Reshaping a minibinder for an Oligoflexus antitoxin

The target, an MbcA/ParS/Xre antitoxin family protein from Oligoflexus (possibly one domain of it): MPNITAPSINQKERDRILTQAVLKAAGILALSQNDLSQIIGESEATMSRTFQGARTIRERSKEGELAVMLIRAFRSLDAIVGGKEQAIRHWFHTSNRHMGEMVPAELVKSVEGLSHVCAYLDAMRGKI

The starting binder, 64 residues long: NDIEELKELIIDLAIFYFAPYPNEEDKKFHRSLLRRAKELVKKLGLSPEDPLSIIVSAFEKLYV

This is the structural model for those sequences.
Amino acid sequence: MPNITAPSINQKERDRILTQAVLKAAGILALSQNDLSQIIGESEATMSRTFQGARTIRERSKEGELAVMLIRAFRSLDAIVGGKEQAIRHWFHTSNRHMGEMVPAELVKSVEGLSHVCAYLDAMRGKI
Amino acid sequence: NDIEELKELIIDLAIFYFAPYPNEEDKKFHRSLLRRAKELVKKLGLSPEDPLSIIVSAFEKLYV
């Protein structure tokens, strides 16, 4: 992330804003607390505290990297379907022959699967 | 209301801001959201030291 050319938001505020962004994206994707905890590699207890506003996801962590990848997948899907939240939810939770008949919402629960979903959606976005 | 709209725009901008490898469509969308957020900062009379003003200013300089 380039922050050398702009006034810096301090790291705690960046973490807070990242957390709000990933929680909003997860909500639109219809991912539960348990789903999100598996995606970013946090315990259910820690994720519950994150949803309650008692904890932030740290940008400079493996969990933060995975959160950013999920945001990327969301942005690509959102662009493809033109902002239609029901279409976002449908695609994300429906088995897909282009994903080996797997459900994207389940695929994103592993690093390899999340990376695959991101790459697929980026490629689809480029064709439209 | 305007303050709630601004808070929602900041979250929307953050979704875009943290998305890696933005394409031209992402940048165009970001500019439209940023324009509205700047209008609201002005309309609400927020000082440059207000946390919301600082966040919007930082977002403004990222891709422009």

The target's site is mostly helical, with hydrophobic Ile17, Leu18, Ala21, Ile71 and Phe74, basic Arg14, Lys24, Arg72, Arg75 and Arg125, and a loop around Ile9. The binder meets it with three helices and the loop following the first. All structures and binding changes here are computed predictions, not observations.

Each candidate changes binder residues in the current lead, initially the starting design. Its changes carry forward only if predicted binding improves.

1. Problem: Binder Ile11, in helix 1, rests on target Gln20 and Lys24, while loop residue Ala19 grazes target Ile71 and Arg75. What is the predicted effect of isoleucine 11 to threonine and alanine 19 to glycine? Solution: Strongly positive, making this the current lead. Thr11 keeps the same partners, while binder Phe18 gains target Ile71 and binder Pro20 gains target Arg75 and Arg125. Glycine may let the loop settle closer, though neither change is tested alone.

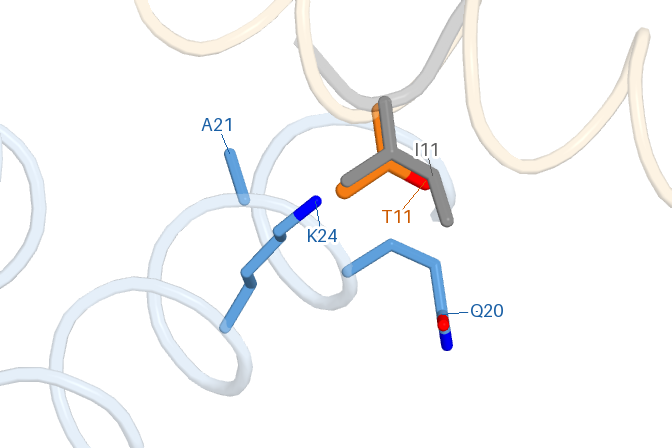
Isoleucine 11 to threonine near target Gln20, Ala21 and Lys24, with the old side chain gray, the new one orange and target residues blue. Only one of the repeated predictions is pictured each time, with dashes for its possible hydrogen bonds; the text follows the consensus of the predictions, so the two can differ.

2. Problem: Binder Ala14 touches target Ile17; Phe18, target Ile17, Leu18 and Ile71; Pro20, target Arg72, Arg75 and Arg125; and Ala58, target Ile9. How would you characterise alanine 14 to tryptophan, phenylalanine 18 to isoleucine, proline 20 to tyrosine and alanine 58 to methionine? Solution: Very unfavourable for predicted binding. No reliable complex emerges. Three side chains grow considerably, so crowding is plausible.

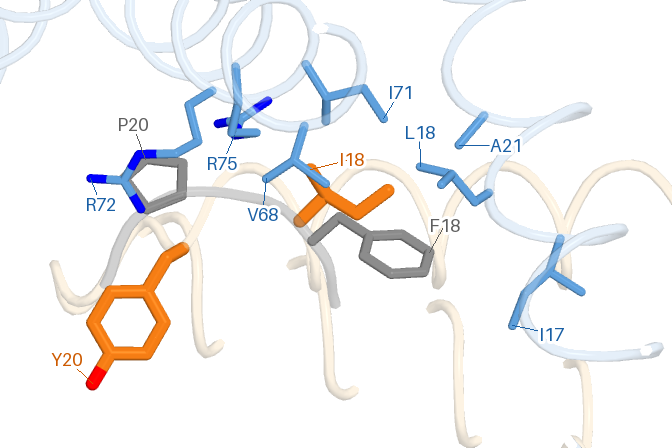
Phenylalanine 18 to isoleucine and proline 20 to tyrosine, overlaid on the lead's pose near target Leu18, Ile71 and Arg75.

3. Problem: Binder Glu8 grazes target Lys24, Tyr17 hydrogen-bonds to target Arg14, Phe18 fills the hydrophobic patch, and Tyr21 makes a backbone hydrogen bond with target Arg125. Do glutamate 8 to aspartate, tyrosine 17 to serine, phenylalanine 18 to tyrosine and tyrosine 21 to lysine leave predicted binding better or worse? Solution: Neither; it looks about equal. Ser17 trades target Arg14 for Ile4, Tyr18 trades target Ile17 for Val68, and Lys21 keeps the backbone bond. Gains and losses may cancel.

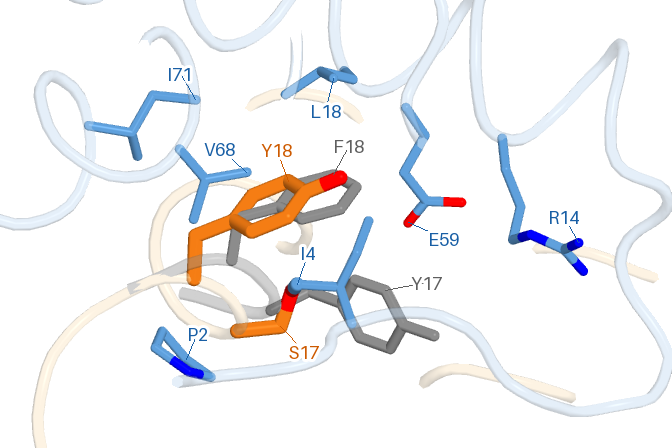
Phenylalanine 18 to tyrosine and tyrosine 17 to serine near target Ile4, Arg14, Leu18 and Val68.

4. Problem: In binder helix 3, Pro51 has no stable partner and Ala58 rests on target Ile9. Do proline 51 to lysine and alanine 58 to asparagine reduce predicted binding? Solution: Yes, sharply. Lys51 forms a salt bridge with target Glu13, and Asn58 stays on target Ile9. Binder Phe18 and Phe59 both leave target Ile17, but binder Ile55 gains it, so the contacts do not readily explain the drop.

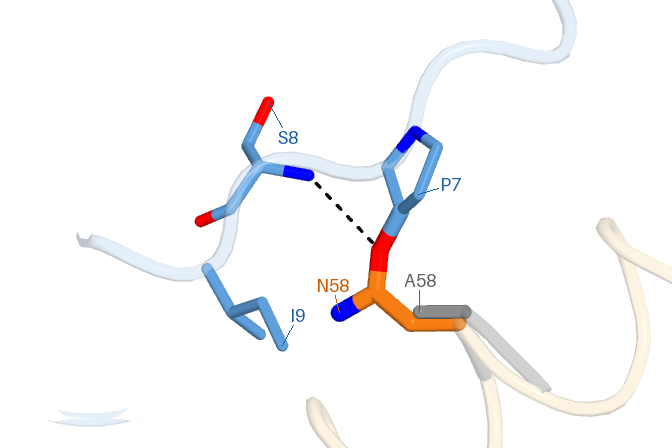
Alanine 58 to asparagine near target Pro7, Ser8 and Ile9.

5. Problem: Binder Glu8 lies near target Lys24, and Pro20 sits among the target's arginines. Is predicted binding worse or better with glutamate 8 to lysine and proline 20 to aspartate? Solution: Far worse, with no dependable pose. Lys8 may repel target Lys24, and aspartate, despite its complementary charge, may not replace proline's packing.

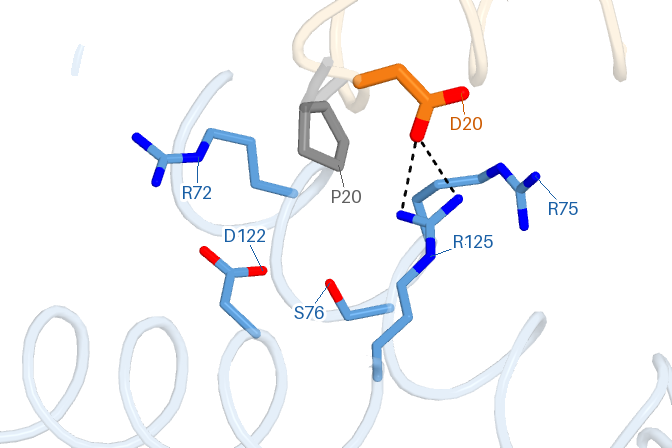
Proline 20 to aspartate near target Arg72, Arg75, Asp122 and Arg125.

6. Problem: Binder Gly19 brushes target Ile71 and Arg72, and Ile55, in helix 3, rests on target Ile9. With glycine 19 to alanine and isoleucine 55 to valine, would predicted binding suffer? Solution: Yes, badly. Val55 only skims target Ile9 and Glu13. Ala19 presses on target Ile71 and Arg72, while binder Pro20 loses target Arg75 and Arg125 and binder Tyr21 loses its backbone bond. Even a methyl group may displace this loop.

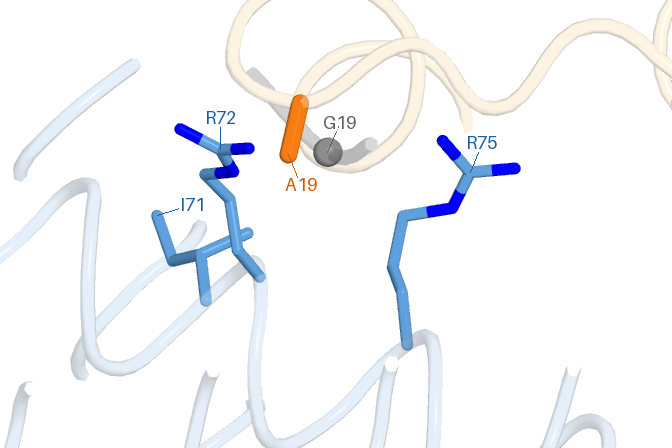
Glycine 19 to alanine near target Ile71, Arg72 and Arg75.

7. Problem: Binder Ile15, in helix 1, nestles against target Ala21, Lys24, Phe74 and Arg75, and Ile55 touches target Ile9. What is the predicted effect of isoleucine 15 to valine and isoleucine 55 to alanine? Solution: Strongly negative. Val15 loses target Lys24, Ala55 hardly reaches the target, and binder Phe59 leaves target Ile17. Shrinking both side chains probably leaves hydrophobic space unfilled.

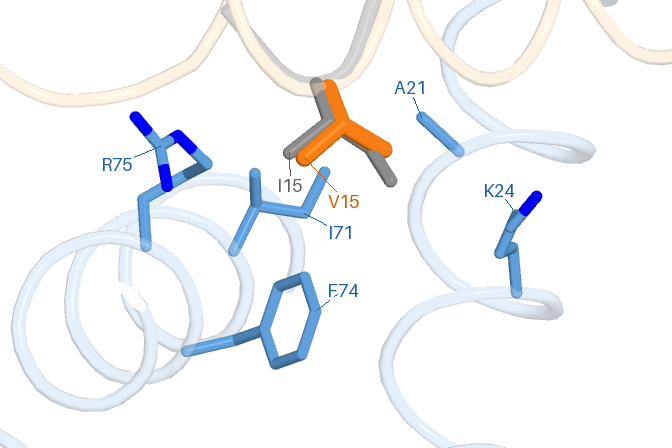
Isoleucine 15 to valine near target Ala21, Lys24, Phe74 and Arg75.

8. Problem: Binder Glu8, Phe16, Ile55 and Phe59 meet target Lys24, Arg75, Ile9 and Ile17, respectively. How would you characterise glutamate 8 to aspartate, phenylalanine 16 to leucine, isoleucine 55 to valine and phenylalanine 59 to histidine? Solution: Neutral: predicted binding is essentially unaltered. Asp8 forms a salt bridge with target Lys24, Leu16 keeps target Arg75, and Val55 touches target Ile9 and Ile17 as His59 disengages. Valine's tolerance here points toward Ala19 as candidate 6's problem.

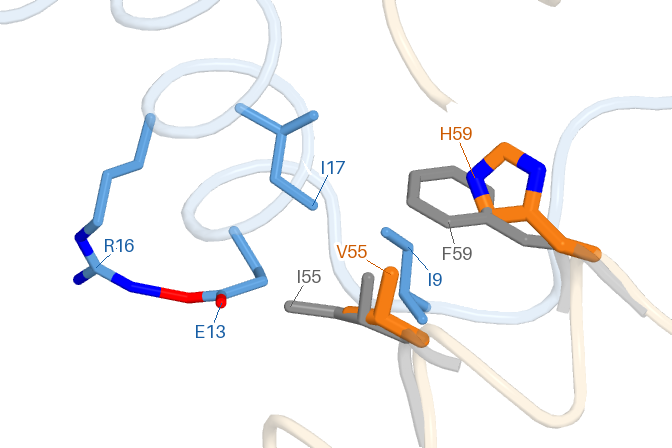
Isoleucine 55 to valine and phenylalanine 59 to histidine near target Ile9, Glu13 and Ile17.

9. Problem: Binder Phe18 occupies the hydrophobic patch and Pro20 the arginine cluster; in the binder's loops, Asn23 grazes target Arg125 and Ser47 has no stable partner. Do phenylalanine 18 to tyrosine, proline 20 to phenylalanine, asparagine 23 to threonine and serine 47 to proline leave predicted binding better or worse? Solution: Worse. Tyr18 hydrogen-bonds to target Glu59, but Phe20 gives up target Arg75 and Arg125 for Asp122. Thr23 and Pro47 add nothing. The large ring at 20 may fit poorly.

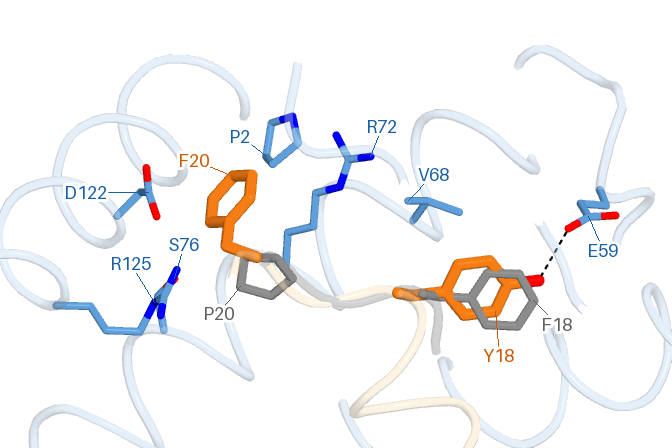
Phenylalanine 18 to tyrosine and proline 20 to phenylalanine near target Glu59, Val68, Arg72 and Asp122.

10. Problem: Binder Glu8 grazes target Lys24, Ile15 sits against target Ala21 and Phe74, Phe16 touches target Arg75, and Ile54 brushes target Ser8. Do glutamate 8 to alanine, isoleucine 15 to glutamate, phenylalanine 16 to tyrosine and isoleucine 54 to tyrosine reduce predicted binding? Solution: Yes, greatly, and no convincing complex forms. Burying a charge at 15 is the likeliest cost.

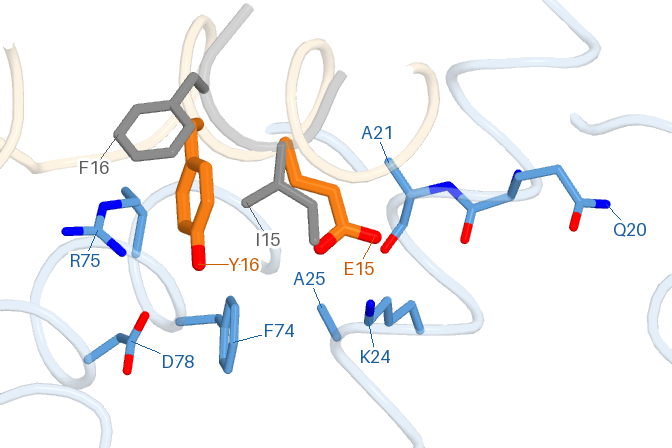
Isoleucine 15 to glutamate and phenylalanine 16 to tyrosine, overlaid on the lead's pose near target Ala21, Phe74 and Arg75.

11. Problem: Binder Ile15 and Phe18 cover the hydrophobic patch, His30 in helix 2 has no stable partner, and Ala58 touches target Ile9. Is predicted binding worse or better with isoleucine 15 to leucine, phenylalanine 18 to tyrosine, histidine 30 to isoleucine and alanine 58 to asparagine? Solution: Better, and this becomes the current lead. Leu15 trades target Arg75 for Ile71, Tyr18 reaches target Val68 and hydrogen-bonds to target Glu59, Asn58 meets target Pro7, and Ile30 stays unengaged. Leucine's shape may fit better; Tyr18 brought no net gain in earlier combinations.

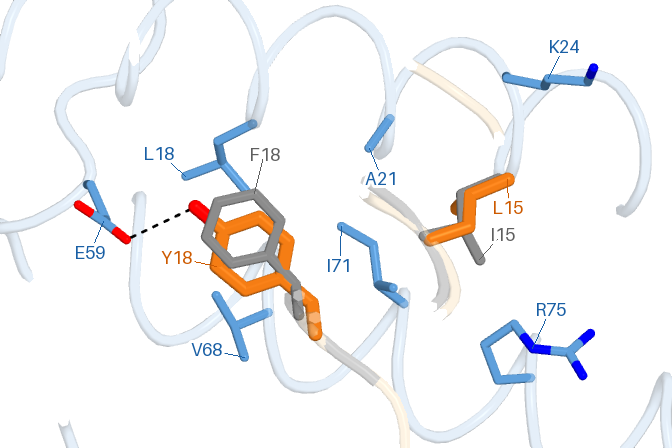
Phenylalanine 18 to tyrosine and isoleucine 15 to leucine near target Ala21, Glu59, Val68 and Ile71.

12. Problem: Binder Ala14 grazes target Ile17 and Ala21, Leu15 lies against target Ile71 and Phe74, and Phe16 touches target Arg75. In helix 2, Asp26 forms salt bridges with target Arg75 and Arg125. With alanine 14 to methionine, leucine 15 to isoleucine, phenylalanine 16 to isoleucine and aspartate 26 to serine, would predicted binding suffer? Solution: Yes, severely. Met14 rests on target Ile17 and both isoleucines retain their predecessors' partners, but Ser26 offers only a hydrogen bond to target Arg75. The lost charge pairing is a likely contributor.

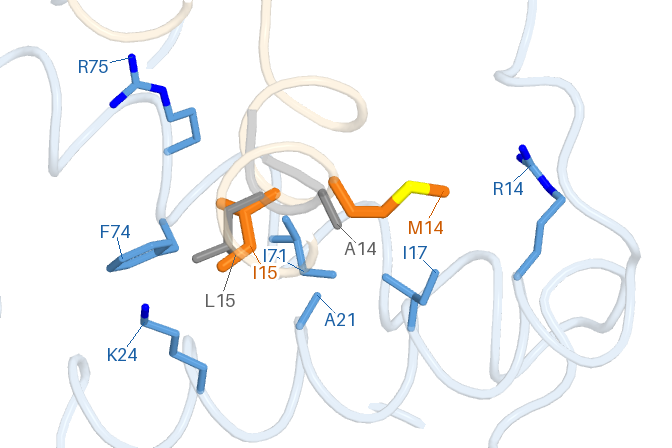
Leucine 15 to isoleucine and alanine 14 to methionine near target Ile17, Ala21, Ile71 and Phe74.

13. Problem: Binder Phe16 touches target Arg75, Tyr18 bonds to target Glu59, Gly19 skims target Ile71, Arg72 and Arg75, and Tyr21 has its backbone bond with target Arg125. What is the predicted effect of phenylalanine 16 to leucine, tyrosine 18 to phenylalanine, glycine 19 to valine and tyrosine 21 to methionine? Solution: Strongly negative, with no trustworthy pose. Leu16 and Phe18 were tolerated before, so suspicion falls on Val19, bulkier still than alanine.

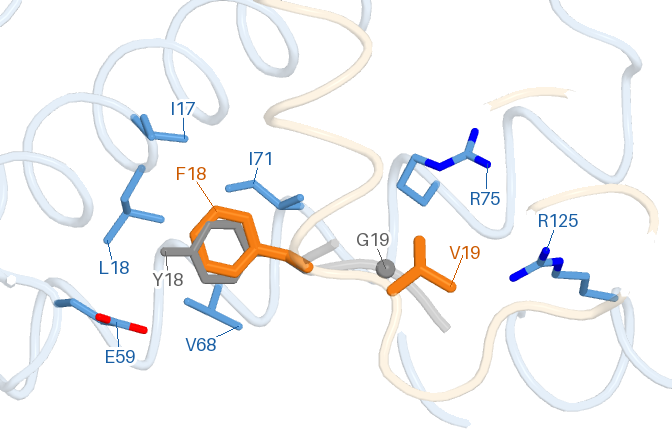
Tyrosine 18 to phenylalanine and glycine 19 to valine near target Leu18, Glu59, Ile71 and Arg75.

14. Problem: Binder Pro20 rests on target Arg72 and Arg125, and Asn23 grazes the latter. How would you characterise proline 20 to tyrosine and asparagine 23 to aspartate? Solution: Unfavourable: predicted binding suffers. Tyr20 hydrogen-bonds to target Arg75 and reaches target Ser76 and Ala79, while Asp23 disengages. Binder Tyr21 and Asp26 both lose their bonds with target Arg125, suggesting that the ring disrupts its neighbours.

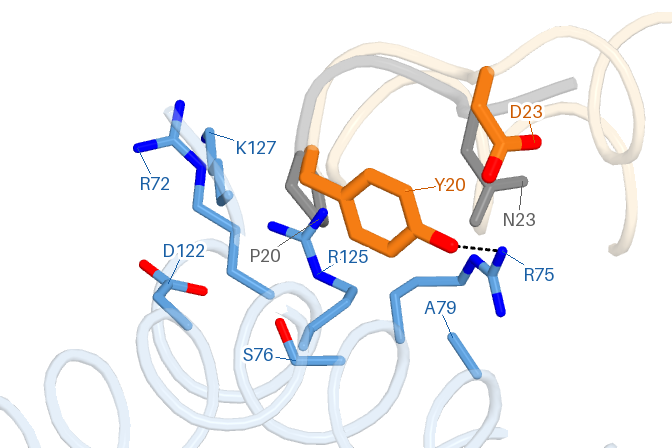
Proline 20 to tyrosine and asparagine 23 to aspartate near target Arg75, Ser76, Ala79 and Arg125.

15. Problem: Binder Phe16 touches target Arg75, and Pro20 touches target Arg72 and Arg125. Do phenylalanine 16 to tryptophan and proline 20 to glycine leave predicted binding better or worse? Solution: Neither; it is about equal. Trp16 keeps target Arg75, and Gly20 makes a backbone hydrogen bond with target Arg125. That may offset binder Asp26 losing its salt bridge to target Arg75.

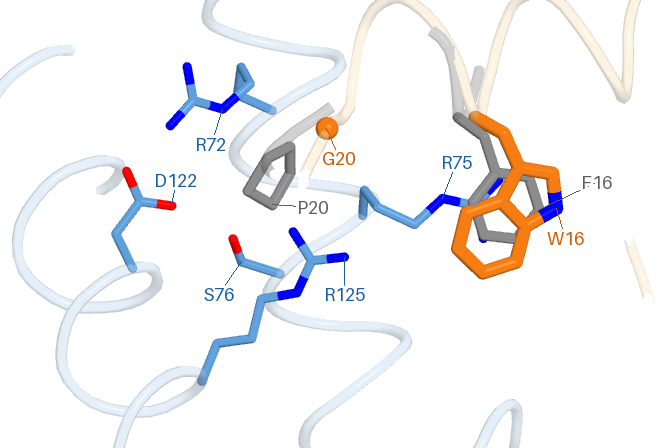
Proline 20 to glycine and phenylalanine 16 to tryptophan near target Arg72, Arg75 and Arg125.

16. Problem: Binder Tyr18 bonds to target Glu59 from the hydrophobic patch, and Pro20 lies against target Arg72 and Arg125. Do tyrosine 18 to phenylalanine and proline 20 to histidine reduce predicted binding? Solution: No, it holds. Phe18 loses the hydrogen bond but regains target Ile17, while His20 keeps both arginines and bonds to target Ser76. The hydroxyl at 18 appears dispensable, and this smaller ring at 20 seems to fit.

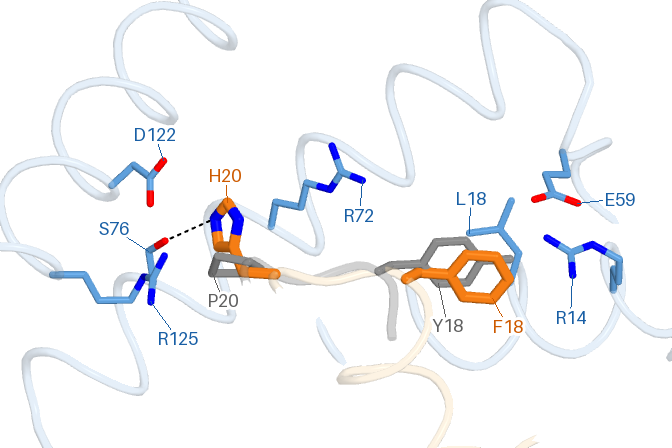
Tyrosine 18 to phenylalanine and proline 20 to histidine near target Leu18, Glu59, Ser76 and Arg125.

17. Problem: Neither binder Pro48, in a loop, nor Pro51, in helix 3, has a stable target partner. Is predicted binding worse or better with proline 48 to alanine and proline 51 to lysine? Solution: Better, so this becomes the current lead. Ala48 stays unengaged, while Lys51 pairs with target Glu13 despite the like charge of target Arg16 nearby. Binder Ile54 now touches target Pro7, and binder Asn58 bonds to that proline's backbone. Helix 3 may seat better, but candidate 4 also paired Lys51 with Asn58, so context evidently matters.

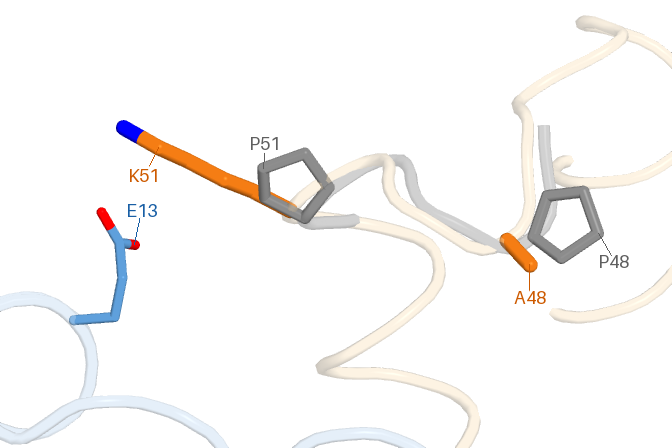
Proline 51 to lysine and proline 48 to alanine, with target Glu13.

18. Problem: Binder Glu4, in helix 1, has no stable partner, and Asn23 brushes target Arg125. With glutamate 4 to aspartate and asparagine 23 to threonine, would predicted binding suffer? Solution: No, it would hold steady. Both replacements remain peripheral, which probably explains the tolerance, although binder Ile54 loses target Pro7.

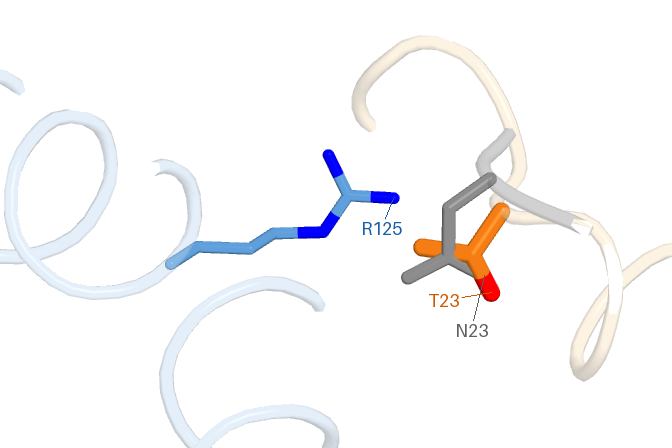
Asparagine 23 to threonine near target Arg125.

19. Problem: Binder Ala14 grazes target Ile17 and Ala21, Leu15 and Tyr18 cover the hydrophobic patch, and Asn58 holds target Pro7 and Ile9. What is the predicted effect of alanine 14 to glycine, leucine 15 to glutamate, tyrosine 18 to tryptophan and asparagine 58 to alanine? Solution: Strongly negative, without a credible pose. Glutamate at 15 is again suspect, though glycine could weaken the helix and tryptophan could crowd the patch.

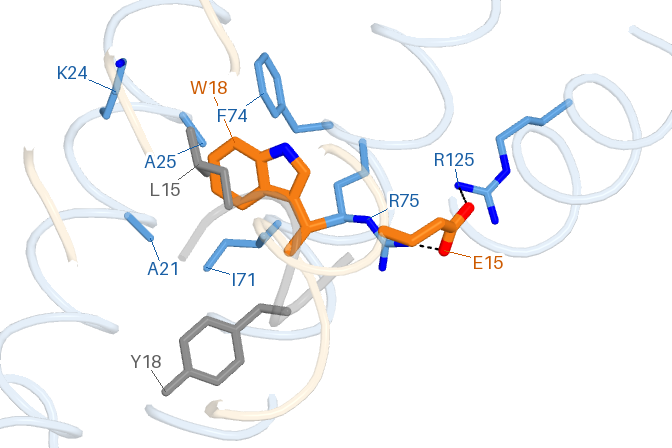
Tyrosine 18 to tryptophan and leucine 15 to glutamate near target Ala21, Ile71, Phe74 and Arg75.

The best design is candidate 17, which also carries the changes from candidates 1 and 11. It has a confidently modelled interface and is predicted to bind far better than the start.

Its sequence: NDIEELKELITDLALFYYGPYPNEEDKKFIRSLLRRAKELVKKLGLSAEDKLSIIVSNFEKLYV

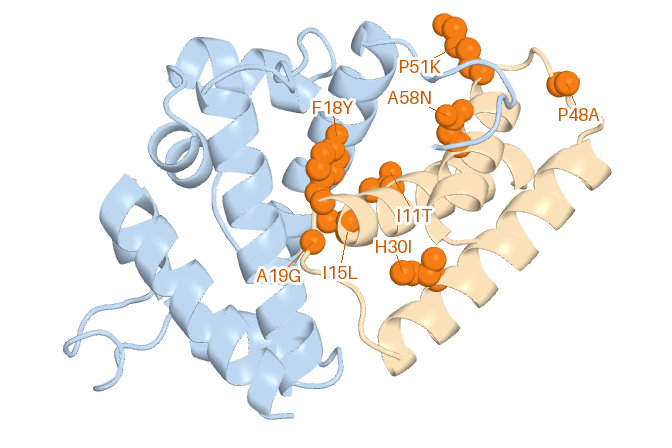
The final complex, with the target pale blue, the binder pale orange and side chains that differ from the start as orange spheres.

What does this target want? The predictions favor leucine at binder position 15, against target Ala21, Ile71 and Phe74, and tyrosine or phenylalanine at 18, against target Leu18 and Ile71. They favor glycine at 19, with proline, glycine or histidine at 20. Acidic residues complement the basic surroundings: binder Asp26 pairs with target Arg75 and Arg125, and binder Glu8 and Asp12 with target Lys24. In helix 3, the favored arrangement has a branched hydrophobic residue at 55 and, in the final context, Lys51 facing target Glu13 and Asn58 bonding to the target's loop.

Since changes always came in groups, the cautions are inferences. The predictions argue against a charge at binder position 15, any side chain at 19, phenylalanine, tyrosine or aspartate at 20, removing the acid at 26, and shrinking 15 and 55 together.